Student: The target is a Zn-dependent hydrolase, and its site is a mostly helical surface bordered by loops. The binder is a nanobody, numbered sequentially rather than by an antibody scheme.

Target: MQAKFDKILMPISQILIDESQRQHITFDAFFENTMFHEVAHGLGIKNTINGKGTVRTALKEYASALEEGKADILGLYMVEQLHEKGELTNDLKDNMVTFMAGIFRSVRFGASSAHGKANMIRFNFFNQMGAFTGNNDGTYIVNFEKMQSAMEMLSQVILTYQGDGDYEGVAKFVVNYGGIANVLQKDLERLSEANIPVDVVFEQGASVLGL

Starting nanobody: QVQLVETGGGLVQPGGSLRLSCTASGFSIEERLMRWVRQAPGKGLEWLSGIGPDDLLITYADSVKGRFTISRDNAKNTLYLQMNSLQPDDTAVYFCAAAGRVKEILRDLFRLFAYWGQGTQVTVSS

Modelled complex:
Amino acid sequence: MQAKFDKILMPISQILIDESQRQHITFDAFFENTMFHEVAHGLGIKNTINGKGTVRTALKEYASALEEGKADILGLYMVEQLHEKGELTNDLKDNMVTFMAGIFRSVRFGASSAHGKANMIRFNFFNQMGAFTGNNDGTYIVNFEKMQSAMEMLSQVILTYQGDGDYEGVAKFVVNYGGIANVLQKDLERLSEANIPVDVVFEQGASVLGL
Amino acid sequence: QVQLVETGGGLVQPGGSLRLSCTASGFSIEERLMRWVRQAPGKGLEWLSGIGPDDLLITYADSVKGRFTISRDNAKNTLYLQMNSLQPDDTAVYFCAAAGRVKEILRDLFRLFAYWGQGTQVTVSS
Repeated sequence: MQAKFDKILMPISQILIDESQRQHITFDAFFENTMFHEVAHGLGIKNTINGKGTVRTALKEYASALEEGKADILGLYMVEQLHEKGELTNDLKDNMVTFMAGIFRSVRFGASSAHGKANMIRFNFFNQMGAFTGNNDGTYIVNFEKMQSAMEMLSQVILTYQGDGDYEGVAKFVVNYGGIANVLQKDLERLSEANIPVDVVFEQGASVLGL
Repeated sequence: QVQLVETGGGLVQPGGSLRLSCTASGFSIEERLMRWVRQAPGKGLEWLSGIGPDDLLITYADSVKGRFTISRDNAKNTLYLQMNSLQPDDTAVYFCAAAGRVKEILRDLFRLFAYWGQGTQVTVSS
């Protein structure tokens, strides 16, 4: 995780995050967000509540992507709840701004697949709710109060689609929220122009051994 | 105190129209997924329509698609259901419902919509 933070997330933040919020990009927030994402897969709905079987069966090709979206949002919800209880000592704003930076990393994988569209859904939903806003200089800023509202609403949306097994609703949601706006596409291209890697390359072993 | 109150029910002839209202207190309807549900005599609950934070999250059951329209007025904190081309099998008690907050949903995963109004009767009859 440290290599992804140092080589990818921090460089992304220097280009795409509003200067006033860059101090909120921290390894502790990145680690917490990642850890609670994995915990959040154990939360929520695995079976529909209306006799449509499992969420996986009902949502078909969207099941995995929607589950990843749920894990992201409920993971961040768990972080928020732990902060309210005094169980985490870092600044919740760190987790919120670091989460936005994490979305920029994730959407660089593209939006042509169901997973790619699911990554864009989080960005577009938060942007529509005013939680993420773009500045004229191609940087982005978090509105913390609106982000708490957007986290709550997107969690309700995802859990409802999973609980109802609403394949048609999910398909429309993906179409309507899964696109990349031209402005964002141009901003993401600046990451490539700065030679920020899309992912950490494993290069050990073979080259050292001269094989 | 979260409360939902439905109004606008009544007796209407086949082919007629009604507009139902659901006024919320104790929360802002723009912060919750909202839903219309009905219960016909001797039958279970039937989901009809839902609305989220914008028009892109509007959904309808096949049984009412094209005849019913969900909308809201955030300034009045009121949800609406415009019902056109009503038929006798639309006779039911109509409820509005609001999604629970995330912690409520996670506490009771079998009840996604925690808050319900008392209902308003719609009767379609000659």

Tutor: Every structure and binding effect here comes from computation rather than measurement. Each step is compared with the template, the best design so far.

Student: The first step is R32D/L112S. Binder R32, in CDR1, grazes target M153 and Q156, while L112, in CDR3, rests against target I49 and G163.

Tutor: The calculation strongly disfavors the pair and finds no reliable pose. Losing leucine's hydrophobic contact may matter, but so may the charge reversal.

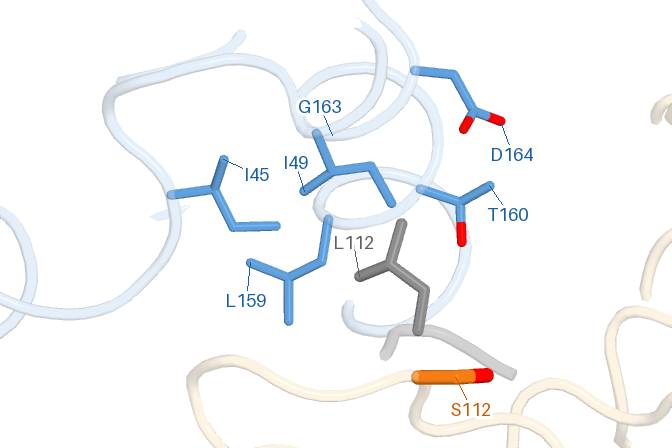
L112S overlaid on the template's pose near target I49 and G163, with the old side chain gray, the new one orange and target residues blue. Throughout, dashed lines are the polar contacts of just the one model drawn; the text counts only contacts that most of the models share.

Student: What about L56N? That CDR2 leucine lies against target N176 and Y177.

Tutor: It ranks worse. Asparagine keeps both neighbors and adds a backbone hydrogen bond to target N176, which probably does not repay the loss of nonpolar surface.

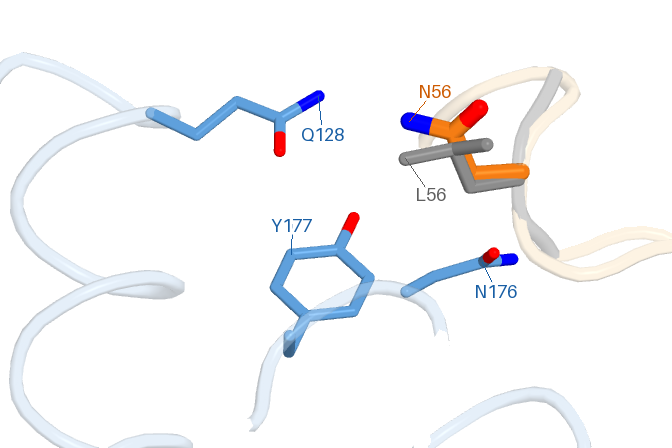
L56N beside target N176 and Y177.

Student: And D54H/V102Q? In CDR2, D54 hydrogen-bonds to target Q128 and Y177. In CDR3, V102 sits among target Y77, E152 and S155, with a backbone hydrogen bond to E152.

Tutor: Predicted affinity is far lower, and no dependable pose emerges. Glutamine may be too long and polar for valine's niche, though histidine could be responsible.

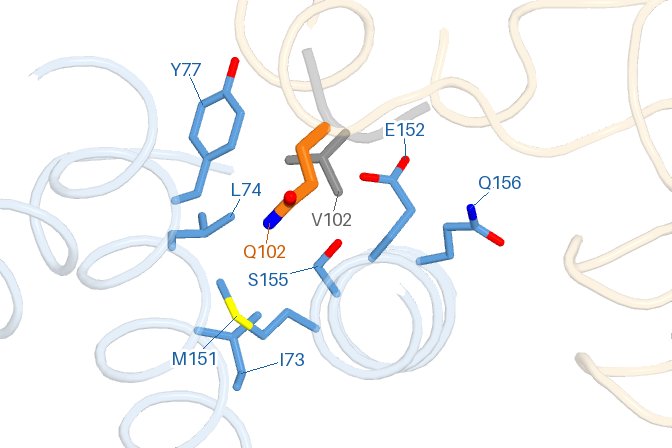
V102Q among target Y77, E152 and S155.

Student: How does L109P fare? This CDR3 leucine touches G44 and I45 in a target loop.

Tutor: It is favored by the calculation and becomes the template. Proline retains target I45, and binder E31, P53 and D54 gain packing while L33 loses some. Proline restricts the backbone, so it may hold CDR3 in a suitable shape.

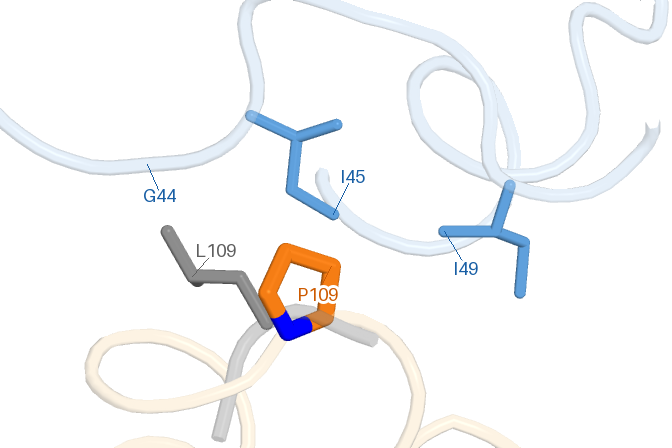
L109P beside target G44, I45 and I49.

Student: Then comes D54F/K103R. Binder D54 now leans on target M129, and K103, in CDR3, only brushes target Y77 and Q81.

Tutor: The pair is expected to enhance affinity, and both mutations are kept. F54 lies against target Q128 and M129, while R103 hydrogen-bonds to target Q81. Either the nonpolar ring beside methionine or the new bond could explain the gain.

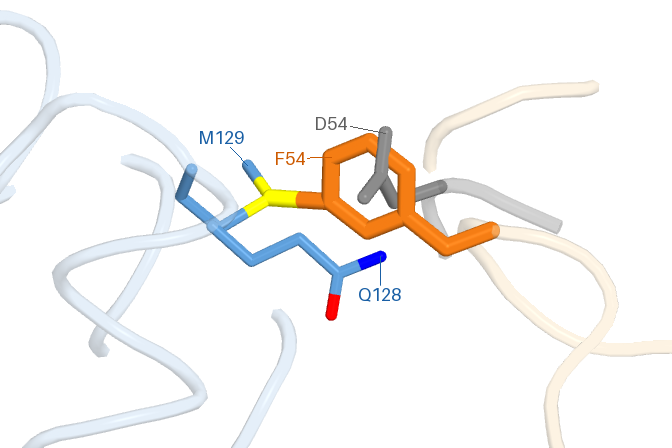
D54F beside target Q128 and M129.

Student: What happens with R32I/P109N? Binder R32 skims target Q156, and P109 rests on target I45.

Tutor: This ranks far worse. I32 remains peripheral, N109 has no stable target contact, and binder L112 and F113 lose target I49. That suggests a loosened CDR3, although neither mutation is isolated.

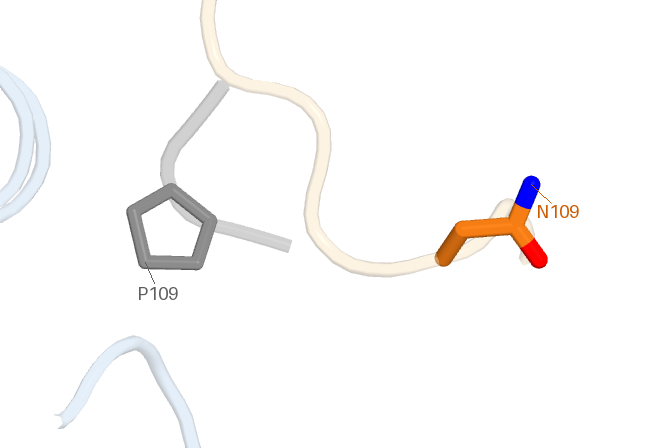
P109N, with the template overlaid on the variant's pose and no target residue near enough to draw.

Student: And L57F/I105L? In CDR2, L57 contacts target V157, T160 and Y161. In CDR3, I105 contacts target L159.

Tutor: They are computed to be strongly unfavorable. F57 trades target T160 and Y161 for F125, F173 and Y177, and binder L105 adds target Q156. However, binder L33 loses its backbone hydrogen bond to Q156, so the new shapes may displace neighboring contacts.

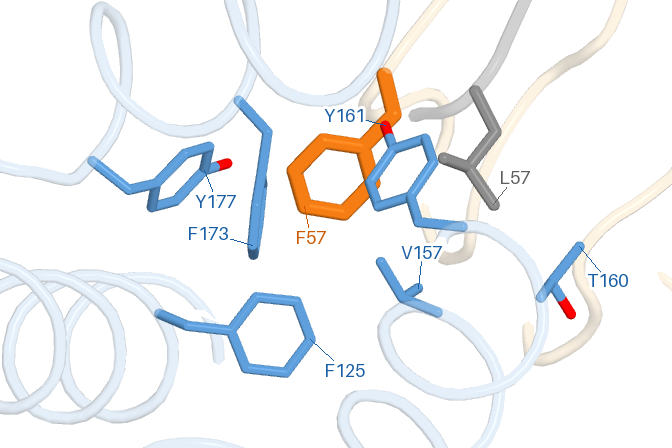
L57F among target F125, V157, F173 and Y177.

Student: What does R101P do? In the template, this CDR3 arginine hardly reaches target E152.

Tutor: It is expected to reduce affinity. Proline only grazes target E152 and Q156, and binder F113 loses target I49. Removing a positive charge near glutamate may hurt, as may constraining the backbone here.

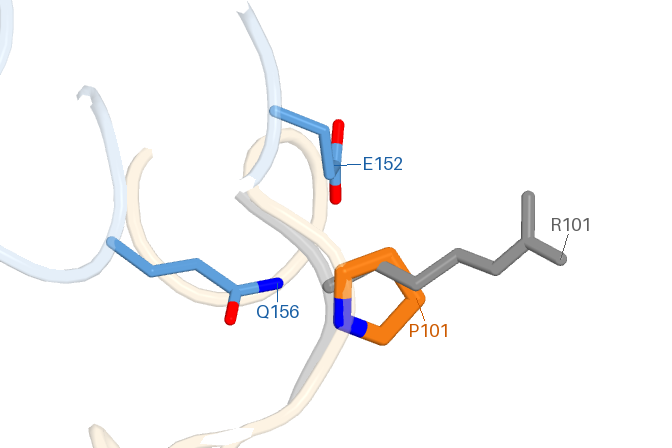
R101P near target E152 and Q156.

Student: Next is F54L/R103Y. Binder F54 touches target Q128 and M129, and R103 hydrogen-bonds to target Q81.

Tutor: Predicted affinity is higher, making this the template. L54 keeps both contacts and adds target F125. Binder Y103 lies against target Y77 with a backbone hydrogen bond to it, and binder R101 regains a salt bridge to target E152. Leucine may fit more snugly and tyrosine may supply aromatic packing, but their shares cannot be separated.

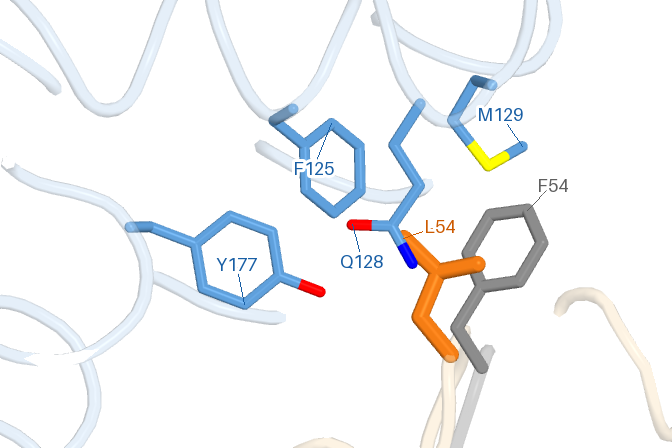
F54L beside target F125, Q128 and M129.

Student: What about L54Q/L112M? Binder L54 has those contacts, and L112 sits on target I49 and T160.

Tutor: The calculation disfavors it. Q54 loses target Q128, binder M112 merely brushes target T160, and binder F113 leaves target I49. Both positions may prefer a compact hydrophobic group to a longer, flexible chain.

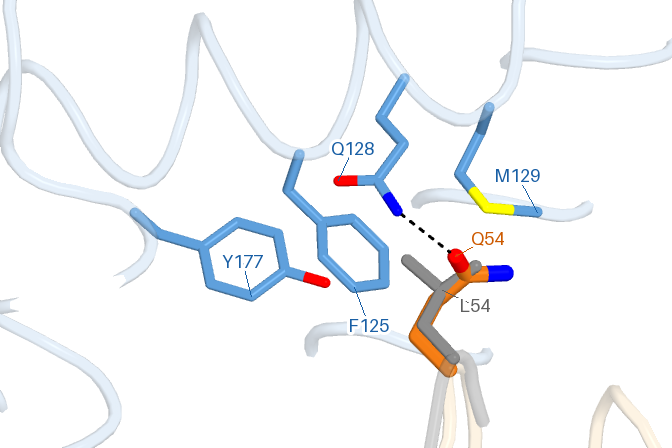
L54Q beside target F125, Q128 and M129.

Student: And R32S/L112Q? Binder R32 still skims target Q156, with L112 on target I49 and T160.

Tutor: Predicted affinity is much lower. S32 stays marginal, and Q112 hydrogen-bonds to target T160, but neither it nor binder F113 holds target I49. The bond seems a poor exchange for hydrophobic packing, though losing arginine may contribute.

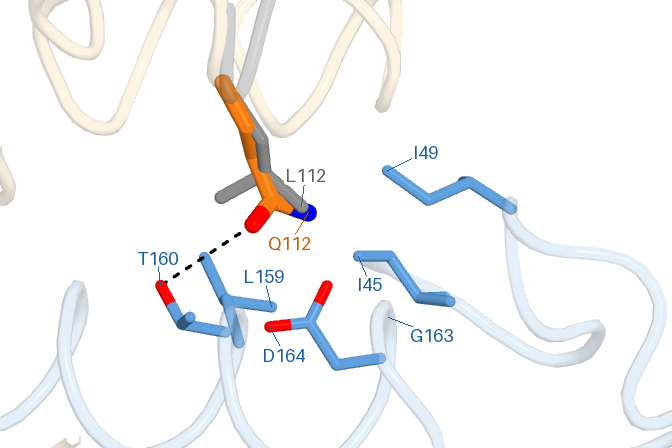
L112Q near target I49 and T160.

Student: How about L33I/P109L? In CDR1, L33 touches target Q156 and T160, with a backbone hydrogen bond to Q156. Binder P109 meets target I45.

Tutor: The pair ranks far worse. I33 keeps the same contacts and L109 reaches target I45 and I49, but binder I105, L106 and L112 lose target L159, L74 and T160, respectively. This fits proline organizing CDR3, without clearing isoleucine of a role.

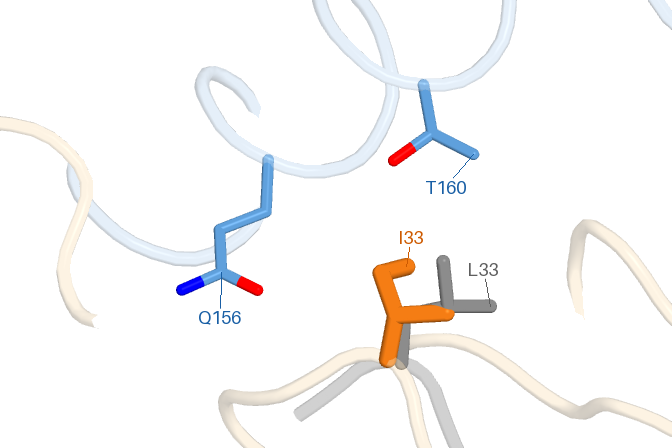
L33I beside target Q156 and T160.

Student: What of V102R/F113Y? Binder V102 nestles among target Y77, E152, S155 and Q156, and F113, also in CDR3, touches target I49.

Tutor: It is computed to be unfavorable. R102 forms salt bridges with target E80 and E152, and binder Y113 keeps target I49, but binder Y103 loses its hold on target Y77. Accommodating the long arginine may cost more than its charge earns.

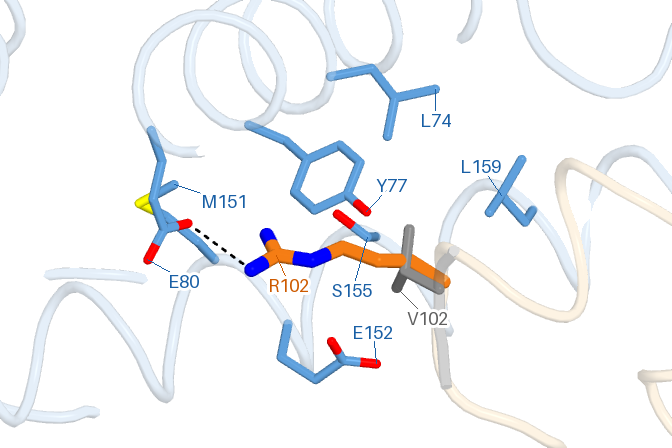
V102R among target Y77, E80 and E152.

Student: Then L54P/Y103I? Binder L54 covers target F125, Q128 and M129, while Y103 has packing and a backbone hydrogen bond with target Y77.

Tutor: That ranks worse. P54 swaps target Q128 for Y177, and binder I103 keeps the backbone bond but not the packing. The missing ring is one plausible cause, and a stiffened CDR2 another.

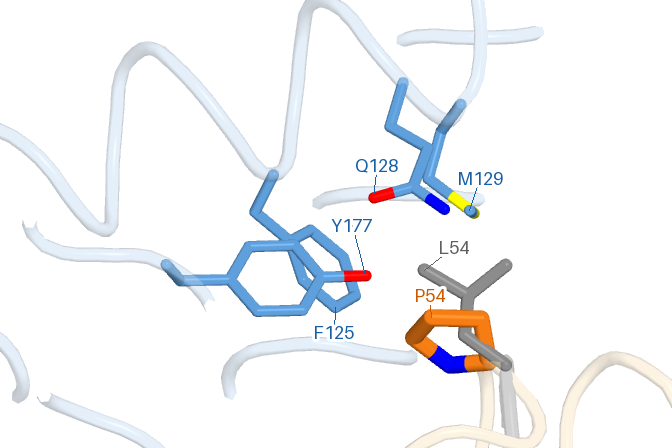
L54P near target F125, M129 and Y177.

Student: And A99Q/Y103F? In CDR3, A99 scarcely meets target Q156, and Y103 lies against target Y77.

Tutor: They are expected to reduce affinity sharply. F103 preserves tyrosine's contacts and Q99 hydrogen-bonds to target T160. Yet binder L33 loses its backbone bond to target Q156, and binder V102 and L112 lose some packing. Crowding by glutamine seems likely, although the lost hydroxyl could matter too.

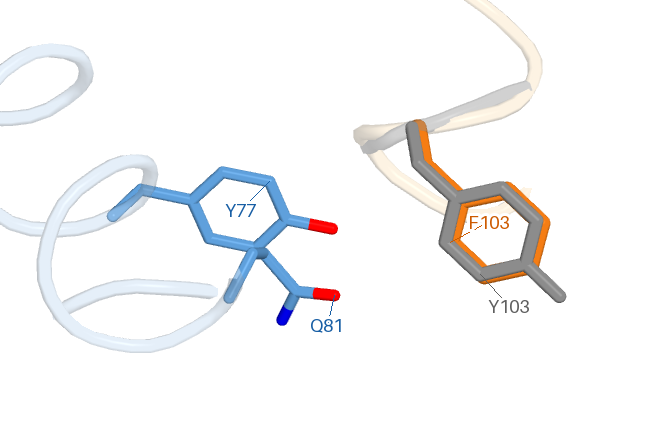
Y103F beside target Y77 and Q81.

Student: What does L57I do? Binder L57 rests on target V157, T160 and Y161.

Tutor: It is disfavored by the calculation. Isoleucine loses target T160, while binder L54 and L56 lose target F125 and F173, respectively. Branching nearer the backbone probably changes how CDR2 seats.

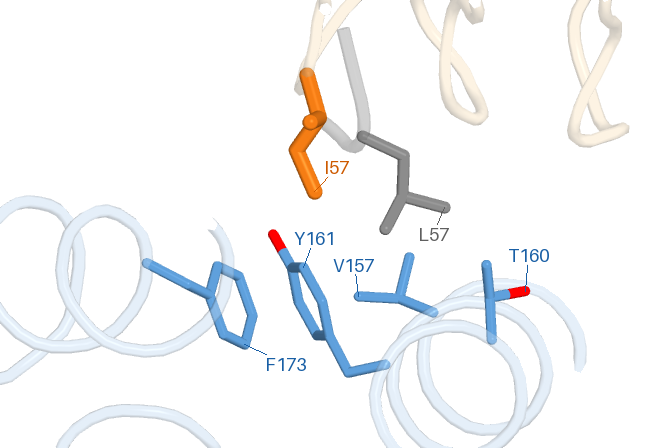
L57I among target V157, T160 and Y161.

Student: And L112Y, replacing the leucine against target I49 and T160?

Tutor: Predicted affinity is far lower. Tyrosine hydrogen-bonds to target T160 and reaches I45, but leaves I49, and binder I105, P109 and F113 all lose packing. The larger ring apparently disturbs its neighbors.

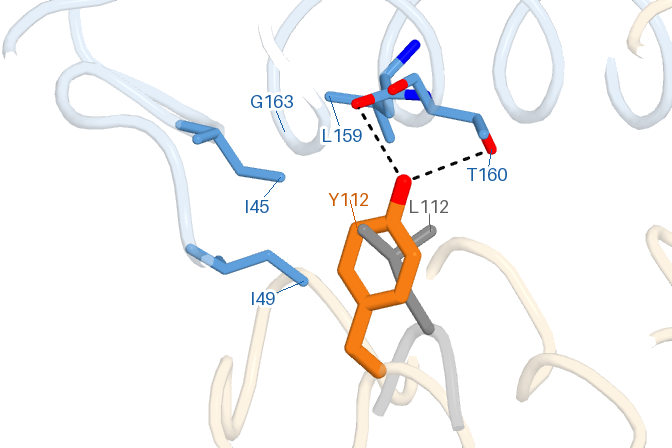
L112Y near target I45, I49 and T160.

Student: Which design comes out best overall?

Tutor: The one carrying D54L/K103Y/L109P, which ranks far better than the start and has a confidently predicted interface.

Final nanobody: QVQLVETGGGLVQPGGSLRLSCTASGFSIEERLMRWVRQAPGKGLEWLSGIGPLDLLITYADSVKGRFTISRDNAKNTLYLQMNSLQPDDTAVYFCAAAGRVYEILRDPFRLFAYWGQGTQVTVSS

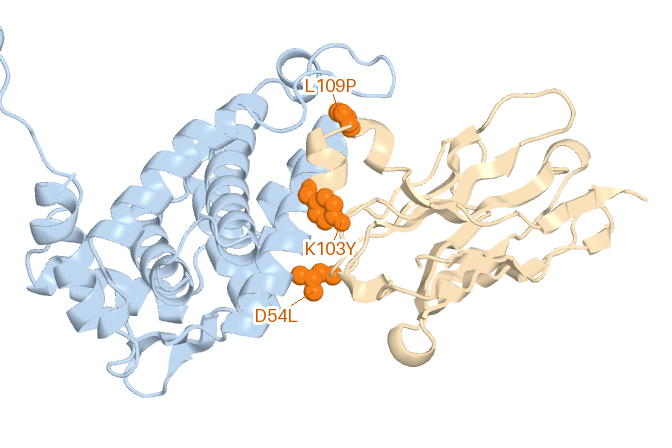
The whole final complex, with the target pale blue, the binder pale orange and side chains that differ from the start as orange spheres.

Student: So what does this target want from a binder?

Tutor: The predictions favor closely fitting hydrophobic side chains. In CDR2, that means leucines at 54, 56 and 57 over target F125, M129, V157 and nearby aromatics. In CDR3, they favor compact V102 and aromatic Y103 against target Y77, proline at 109 beside target I45, and leucine at 112, which shares target I49 with binder F110 and F113. Binder I105 and L106 cover target L159. The preferences at binder 56, 57, 101, 109 and 112 are the clearest, because single mutations support them.

The modelled polar anchors are salt bridges from binder R35 and R101 to target D164 and E152, and backbone hydrogen bonds from binder L33, V102 and Y103 to target Q156, E152 and Y77, respectively.

The predictions argue against proline at binder 101, extra bulk at 57, 99, 102 or 112, and new polar bonds bought at the expense of packing. Keeping binder R32 is prudent, since every pair that replaces it ranks far worse, though its slight contacts do not explain why.